# Side-chain replacements in a nanobody directed at bacterial CutA

The site on the bacterial divalent-cation tolerance protein CutA is a mostly helical surface where methionine, leucine and alanine lie among charged glutamates and arginines. A binder must cover the nonpolar patches without stranding the charges beside them. All structures and binding outcomes here are predictions from modeled complexes, not measurements.

Target sequence: MSRDVEAIVVLMTAASREEAARIAEMLVGAHLAACVQILPEMESIYRWQGAVERAPEHLLLVKTTRANFDMLESEVRALHSYETPEIIALPIIAASAPYLEWLTASVLHQKHEKQMSEKSGV

Starting nanobody: QVQLVESGGGLVQAGGSLRLSCAASGYTSSIRVMGWFRQAPGKEREGVAAMLSLTGYTLYADSVKGRFTISRDKGKNTVYLQMDSLKPEDTATYYCAAKEQVRGTISYRHWGQGTQVTVSS

Modelled complex:
């Protein structure tokens, strides 16, 4: 019965540890994520405009819910130094019950569903 | 087109307070960030504080954390910068700026005229 909440991990990259920290602090502080891990510097290899490029980056592992993804993406893009940052979501197919409960309680809930419930009355 | 108008600058003694206002008008629906920058004579313009449009999340330069507070009115068209415990080093022209999303690009496209803040020792 996971019809009301779908937990996800979002993978993101950042150009520096300072930027990664700024994004992570925003995501947790704004209740868009329950937790963010920032991994040590890594090397990214990718094709860009016809050439293979290399760049140092940091990977962020972001734990949140599916319902928060659109707002999370918008706020990350508003803050991010990259024009097209990597922001991809993977489903959490299973999690320990206490962890999932904590994750859900730590992030924003859909105000649209709450407002509709209140308007339809008691 | 978005227009930004700052107000509230002036002369204040060290340790004092000032509140800056920035009124945004025009087509504001694509604004993603409202922020404050400052520039002292002979120095580069630096970011001071910013507020993300959707969540209202706030960001501050280290030099002003704990002393400055950015906020906005309920209509989200006016942002404020409350500046407490002012120091002579805070003397600068303060600019309101807005990041706008245009065709997938988000950048500071709109700037106010600036308001002078002078902190006397």
């Amino acid at each position: 019965m996971s019809r009301d909440v779908e937990a996800i991990v979002v993978l993101m990259t950042a150009a520096s540890r300072e930027e990664a920290a700024r994004i992570a602090e925003m995501l947790v502080g704004a209740h868009l994520a329950a937790c963010v891990q920032i991994l040590p510097e890594m090397e990214s290899i990718y094709r860009w405009q016809g050439a293979v490029e290399r760049a140092p980056e940091h990977l962020l592992l972001v734990k949140t819910t599916r319902a928060n993804f659109d707002m999370l993406e918008s706020e990350v893009r508003a803050l991010h130094s990259y024009e097209t940052p990597e922001i991809i979501a993977l489903p959490i197919i299973a999690a320990s019950a206490p962890y999932l409960e904590w994750l859900t309680a730590s992030v924003l809930h859909q105000k649209h569903e709450k407002q509709m419930s209140e308007k339809s009355g008691v | 087109q978005v227009q930004l108008v700052e107000s509230g600058g002036g002369l204040v003694q060290a340790g004092g307070s000032l509140r800056l206002s920035c009124a945004a008008s025009g087509y504001t629906s694509s604004i993603r960030v409202m922020g404050w920058f400052r520039q002292a004579p002979g120095k580069e313009r630096e970011g001071v504080a910013a507020m993300l449009s959707l969540t209202g999340y706030t960001l501050y330069a280290d030099s002003v954390k704990g002393r400055f507070t950015i906020s906005r009115d309920k209509g989200k068209n006016t942002v404020y910068l409350q500046m407490d415990s002012l120091k002579p080093e805070d003397t600068a022209t303060y600019y309101c700026a807005a990041k706008e999303q245009v065709r997938g690009t988000i950048s500071y496209r709109h700037w106010g005229q600036g308001t002078q803040v002078t902190v006397s020792s």

Numbering runs sequentially along each chain, not by an antibody scheme. Each round alters the parent, meaning the best design so far. Every replacement is in the binder, and the contact partners named belong to the target.

## Round 1

In CDR2, serine 53 goes to glycine and leucine 54 to tyrosine. Ser53 grazes Glu75, while Leu54 rests against Met71 and Glu75.

The variant complex is predicted to bind less tightly than the parent. The binder shifts, and Tyr54 keeps both partners, adding Ser74 and a backbone hydrogen bond to Glu75. Gly53 brushes Glu75 and Val122. These contacts do not explain the loss, though glycine may make the loop more flexible.

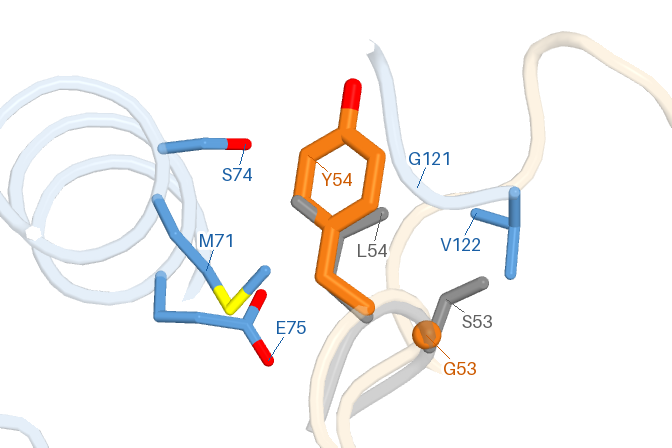
Leucine 54 to tyrosine and serine 53 to glycine near target Met71, Ser74 and Glu75, with old side chains gray, new ones orange and target residues blue. The close-ups each come from a single predicted structure, whose polar contacts are dashed; a bond that most other predictions lack is treated as absent in the text.

## Round 2

Threonine 55 goes to phenylalanine in CDR2, and glycine 104 and threonine 105 both go to serine in CDR3. Thr55 touches Ala30, Leu32, Met71 and Glu75, hydrogen-bonding to the last through side chain and backbone. The Gly104 backbone bonds to Arg77, and Thr105 to Glu83.

The combination is predicted to be strongly unfavorable for binding. No reliable complex emerges. Phenylalanine lacks a hydroxyl for Glu75 and may crowd the site, though the serines could also contribute.

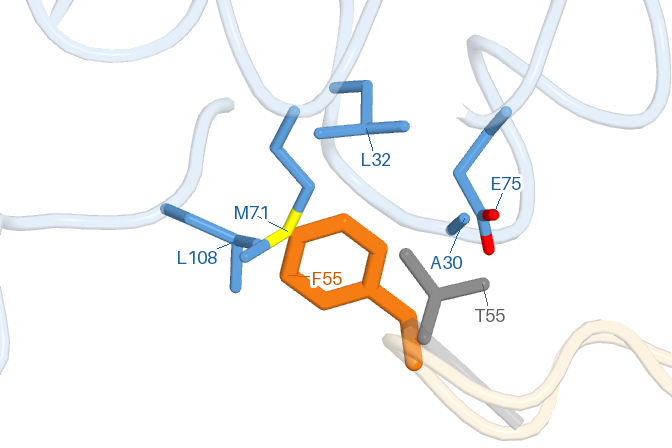
Threonine 55 to phenylalanine, overlaid on the parent's pose, near target Ala30, Leu32, Met71 and Glu75.

## Round 3

Leucine 52 goes to phenylalanine and threonine 55 to valine. Leu52, in CDR2, lies against Met26 and Glu75, and Thr55 hydrogen-bonds to Glu75.

Versus the parent, this variant is predicted to be much the weaker binder, and its placement is uncertain. Valine keeps threonine's shape without its hydroxyl, which suggests that the hydrogen bond matters, but the ring at 52 may also fit poorly.

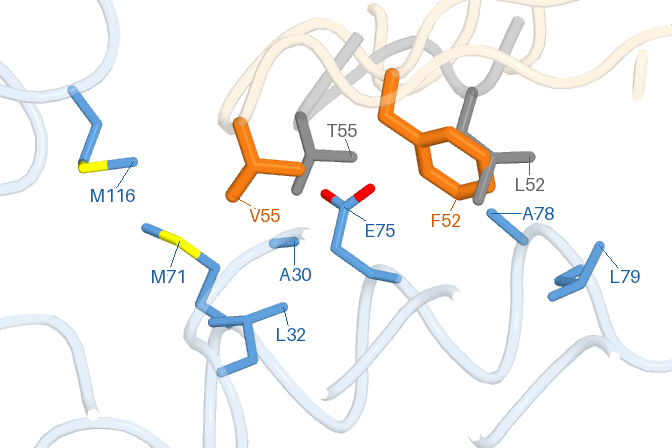
Threonine 55 to valine and leucine 52 to phenylalanine near target Ala30, Leu32, Met71, Glu75 and Leu79.

## Round 4

Threonine 55 goes to serine and, in CDR3, glutamine 101 to glutamate and serine 107 to lysine. Thr55 bonds to Glu75 amid nonpolar neighbors, Gln101 only skims Arg77, and Ser107 has no steady partner.

These replacements tighten the binder's predicted grip, and the variant becomes the parent. In a shifted pose, Ser55 keeps both hydrogen bonds to Glu75 but gives up Ala30, Leu32 and Met71. Glu101 forms a salt bridge with Arg77, while Lys107 makes no lasting contact. The new charge pair is a plausible source of the gain, although no replacement is isolated.

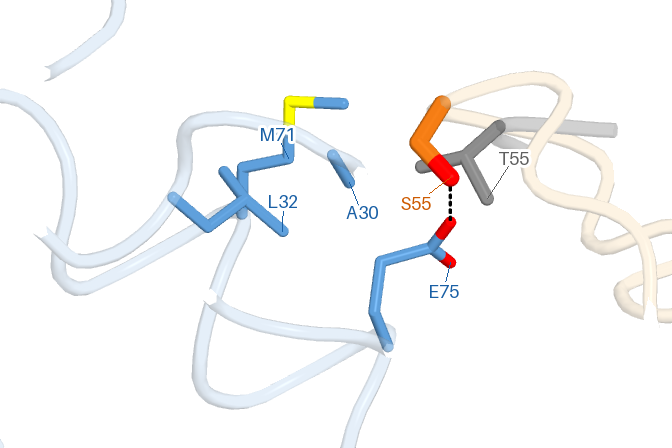
Threonine 55 to serine near target Ala30, Leu32, Met71 and Glu75.

## Round 5

Leucine 52 goes to tyrosine, leucine 54 to isoleucine and serine 55 to glycine. All three touch Glu75, and the leucines also cover Met26 and Met71, respectively.

The resulting complex is expected to bind far less tightly than the parent, and the model finds no dependable arrangement. Losing the hydroxyl while reshaping both leucines probably spoils the fit around Glu75.

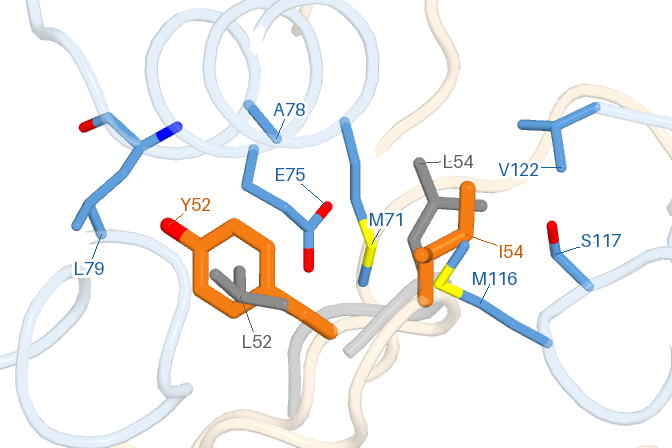
Leucine 52 to tyrosine and leucine 54 to isoleucine, overlaid on the parent's pose, near target Met71, Glu75, Ala78 and Leu79.

## Round 6

Tyrosine 57 goes to glutamine and glycine 104 to serine. Tyr57, in CDR2, lies across Met26, Gly29 and Ala30, and the Gly104 backbone bonds to Arg77.

The pair is computed to be highly unfavorable for binding, leaving no trustworthy pose. Small helical residues offer a flat surface that likely suits a ring better than glutamine. Serine may also disturb a backbone conformation that favors glycine.

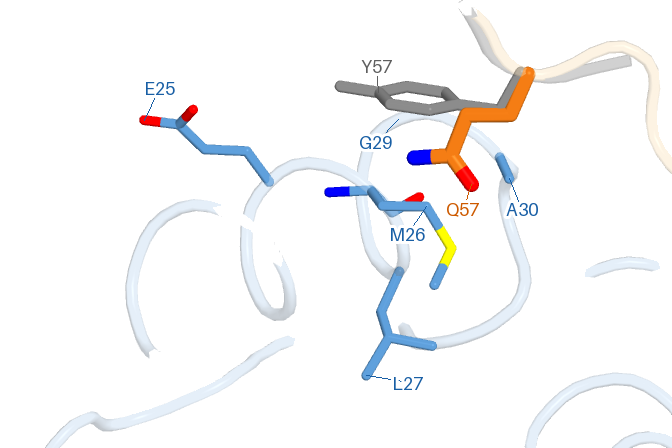
Tyrosine 57 to glutamine, overlaid on the parent's pose, near target Glu25, Met26, Gly29 and Ala30.

## Round 7

Serine 53 and glutamate 101 both go to glycine. Ser53 makes marginal contact with Glu75, whereas Glu101 pairs with Arg77.

Against the parent, the variant is modeled as a far weaker binder, with no settled position. Glycine cannot form the salt bridge, and added flexibility in two loops may compound that loss.

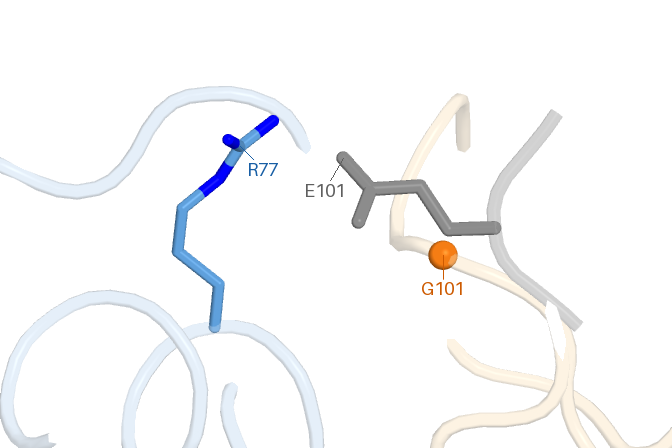
Glutamate 101 to glycine beside target Arg77.

## Round 8

Serine 53 goes to asparagine and serine 55 to alanine. The first grazes Glu75, and the second hydrogen-bonds to it through both hydroxyl and backbone.

The changes loosen the predicted grip. Asn53 remains peripheral, and Ala55 keeps the packing and backbone bond but loses the side-chain bond. This is the clearest hint that the hydroxyl helps, although an effect of Asn53 is not excluded.

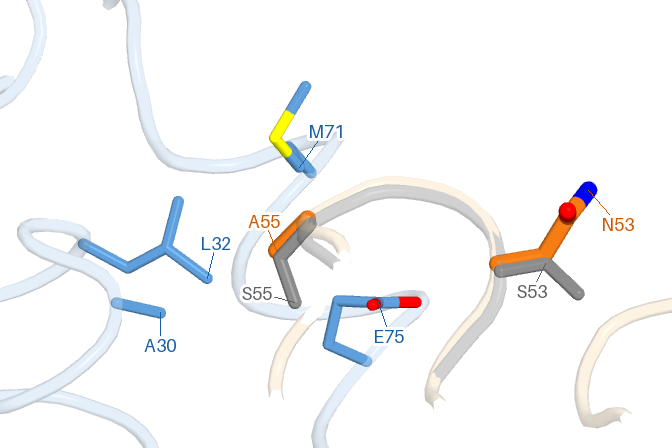
Serine 55 to alanine and serine 53 to asparagine near target Ala30, Leu32, Met71 and Glu75.

## Round 9

In CDR1, threonine 28 goes to isoleucine and valine 33 to leucine. Thr28 has no regular contact with the target, and Val33 just reaches Ala78.

The complex with this variant is predicted to bind more tightly, so it becomes the parent. Ile28 stays off the interface and Leu33 still only brushes Ala78, but Lys107 now lies against Glu83, and in this parent the two also form a salt bridge. The benefit may be indirect, perhaps through better support of CDR3.

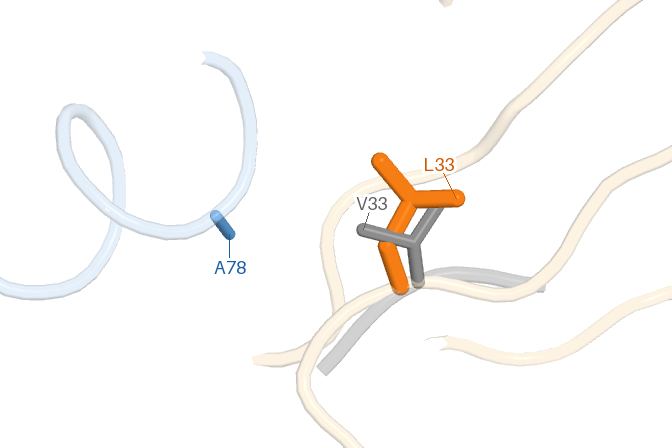
Valine 33 to leucine beside target Ala78.

## Round 10

Arginine 32 goes to methionine in CDR1 and isoleucine 106 to glutamate in CDR3. Arg32 lightly touches Ser74, Glu75 and Ala78, while Ile106 sits against Arg77 and Ala78.

Together they are predicted to be unfavorable for binding. The binder moves, Met32 settles against Arg77 and Ala78, and Glu106 finds no steady partner. Leu52 gains Leu79 and Lys107 bonds to the Arg77 backbone, but Glu83 loses its Thr105 contact and Lys107 salt bridge. Despite the nearby arginine, position 106 seems better suited to nonpolar packing than to an acid.

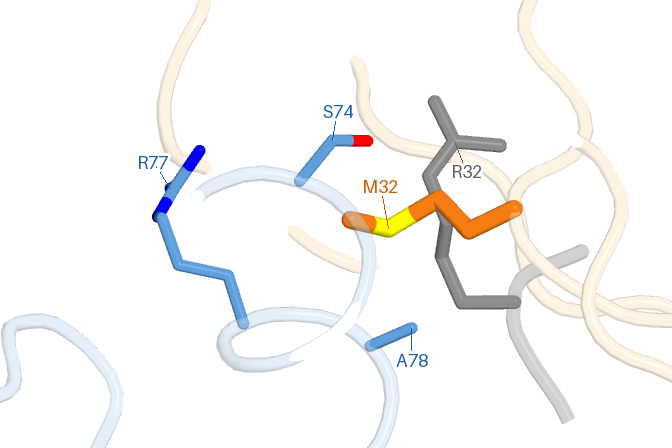
Arginine 32 to methionine near target Ser74, Arg77 and Ala78.

## Round 11

Tyrosine 57 goes to methionine and glutamate 101 to leucine. Tyr57 covers Met26, Gly29 and Ala30 and hydrogen-bonds to the Glu25 backbone, and Glu101 pairs with Arg77.

Compared with the parent, this is predicted to be a much poorer binder, with no credible docking. Neither new side chain can supply the polar bond it displaces, which probably outweighs any hydrophobic gain.

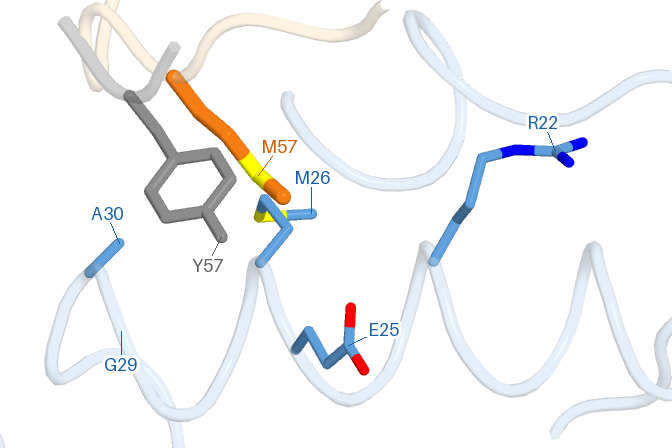
Tyrosine 57 to methionine near target Arg22, Glu25, Met26, Gly29 and Ala30.

## Round 12

Isoleucine 106 goes to valine and lysine 107 to glutamate. Ile106 contacts Arg77 and Ala78, and Lys107 forms a salt bridge with Glu83.

The binder's modeled grip is greatly loosened, and its pose is unresolved. Glu107 would likely repel Glu83, while the shorter valine may cover less of Ala78.

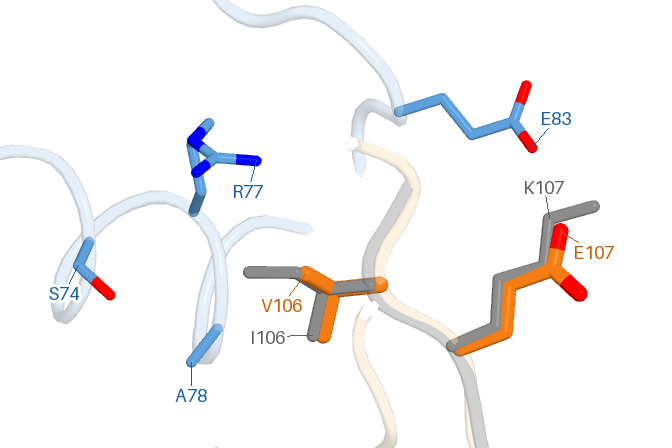
Isoleucine 106 to valine and lysine 107 to glutamate, overlaid on the parent's pose, near target Arg77, Ala78 and Glu83.

## Round 13

Within CDR2, leucine 54 goes to phenylalanine, serine 55 to alanine and leucine 59 to glycine. Leu54 contacts Met71 and Glu75, Ser55 bonds to Glu75, and Leu59 leans on Arg22 and Leu79.

The variant complex is computed to bind far less tightly than the parent and has no well-defined geometry. Ala55 permitted a defined pose in round 8, so the ring at 54 or the lost side chain at 59 probably adds to the damage.

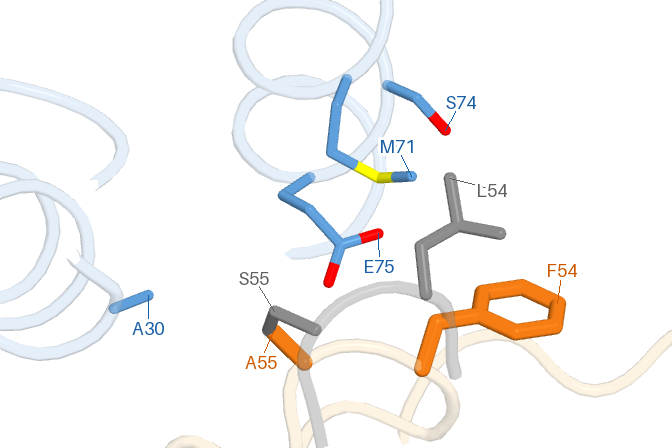
Serine 55 to alanine and leucine 54 to phenylalanine near target Ala30, Met71, Ser74 and Glu75.

## Round 14

Leucine 52 goes to arginine, serine 53 to tyrosine and isoleucine 106 to phenylalanine. Leu52 meets Met26 and Glu75, Ser53 skims Glu75, and Ile106 rests on Arg77 and Ala78.

This set is predicted to be very unfavorable for binding, and no convincing complex forms. All three side chains grow, so crowding is plausible, even though arginine could in principle pair with Glu75.

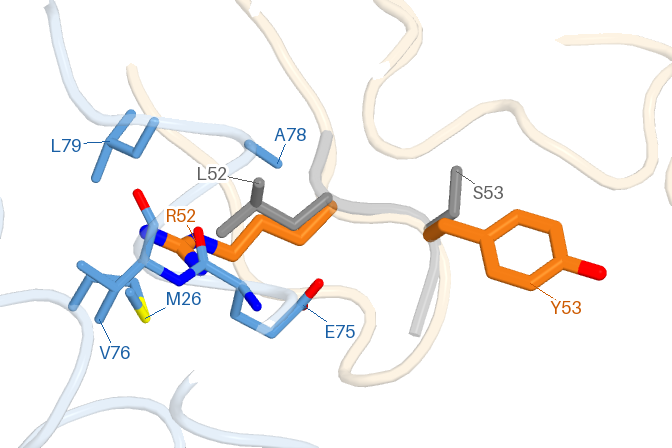
Leucine 52 to arginine and serine 53 to tyrosine, overlaid on the parent's pose, near target Met26, Glu75, Ala78 and Leu79.

## Round 15

Leucine 54 goes to isoleucine, tyrosine 57 to proline and isoleucine 106 to arginine. The original residues contact Met71 and Glu75, the stretch from Glu25 to Ala30, and Arg77 and Ala78, respectively.

Versus the parent, the variant is expected to be far weaker, and it cannot be placed reliably. Proline removes the aromatic ring and may distort CDR2, while Arg106 would bring a like charge near Arg77.

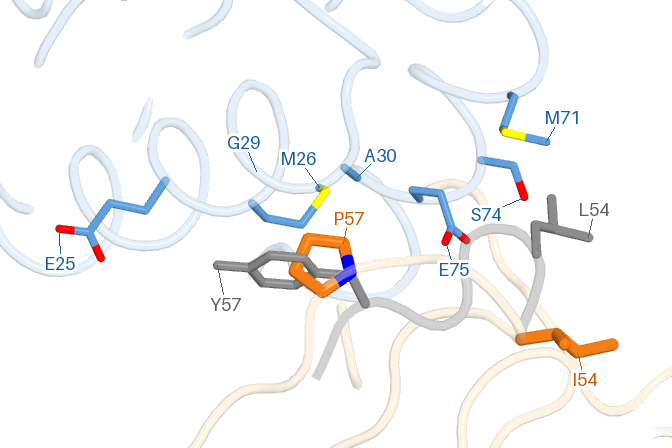
Tyrosine 57 to proline and leucine 54 to isoleucine, overlaid on the parent's pose, near target Glu25, Met26, Ala30, Met71 and Glu75.

## The best design and what the site favors

The best design comes from round 9 and carries Ile28, Leu33, Ser55, Glu101 and Lys107. It is predicted to bind far better than the starting nanobody, with a confidently modeled interface.

Final nanobody: QVQLVESGGGLVQAGGSLRLSCAASGYISSIRLMGWFRQAPGKEREGVAAMLSLSGYTLYADSVKGRFTISRDKGKNTVYLQMDSLKPEDTATYYCAAKEEVRGTIKYRHWGQGTQVTVSS

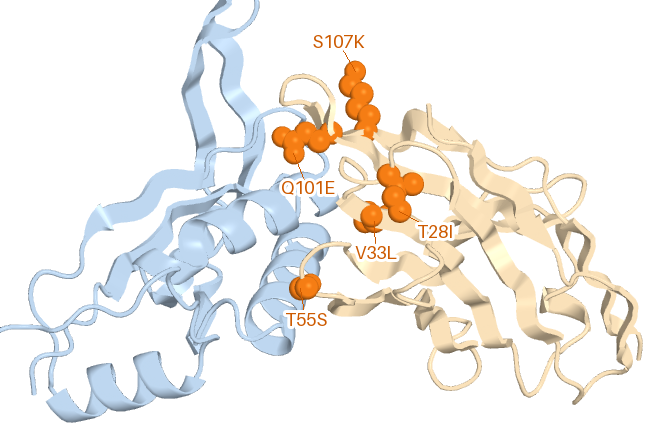
The final complex, with the target pale blue, the binder pale orange and side chains that differ from the start as orange spheres.

In CDR2, the predictions favor leucines at 52, 54 and 59 over the target's Met26, Met71 and Leu79, respectively. They also favor a small hydroxyl side chain at 55 for Glu75, and tyrosine at 57 to cover Met26, Gly29 and Ala30 while bonding to the Glu25 backbone.

In CDR3, they favor complementary charges, with Glu101 facing the target's Arg77 and Lys107 facing Glu83, and nonpolar Ile106 against Arg77 and Ala78. Binder Lys99 bonds to the Ala78 backbone, Gly104 bonds through its own backbone to Arg77, and Thr105 rests on Glu83. Slightly larger aliphatic residues in CDR1 may help indirectly.

Because replacements always came in groups, preferences at single positions remain inferences. With that limit, the predictions argue against bulkier residues at 52 to 55, new glycines in the contact loops, loss of the hydroxyl at 55 or the ring at 57, a charge at 106, and breaking either salt bridge.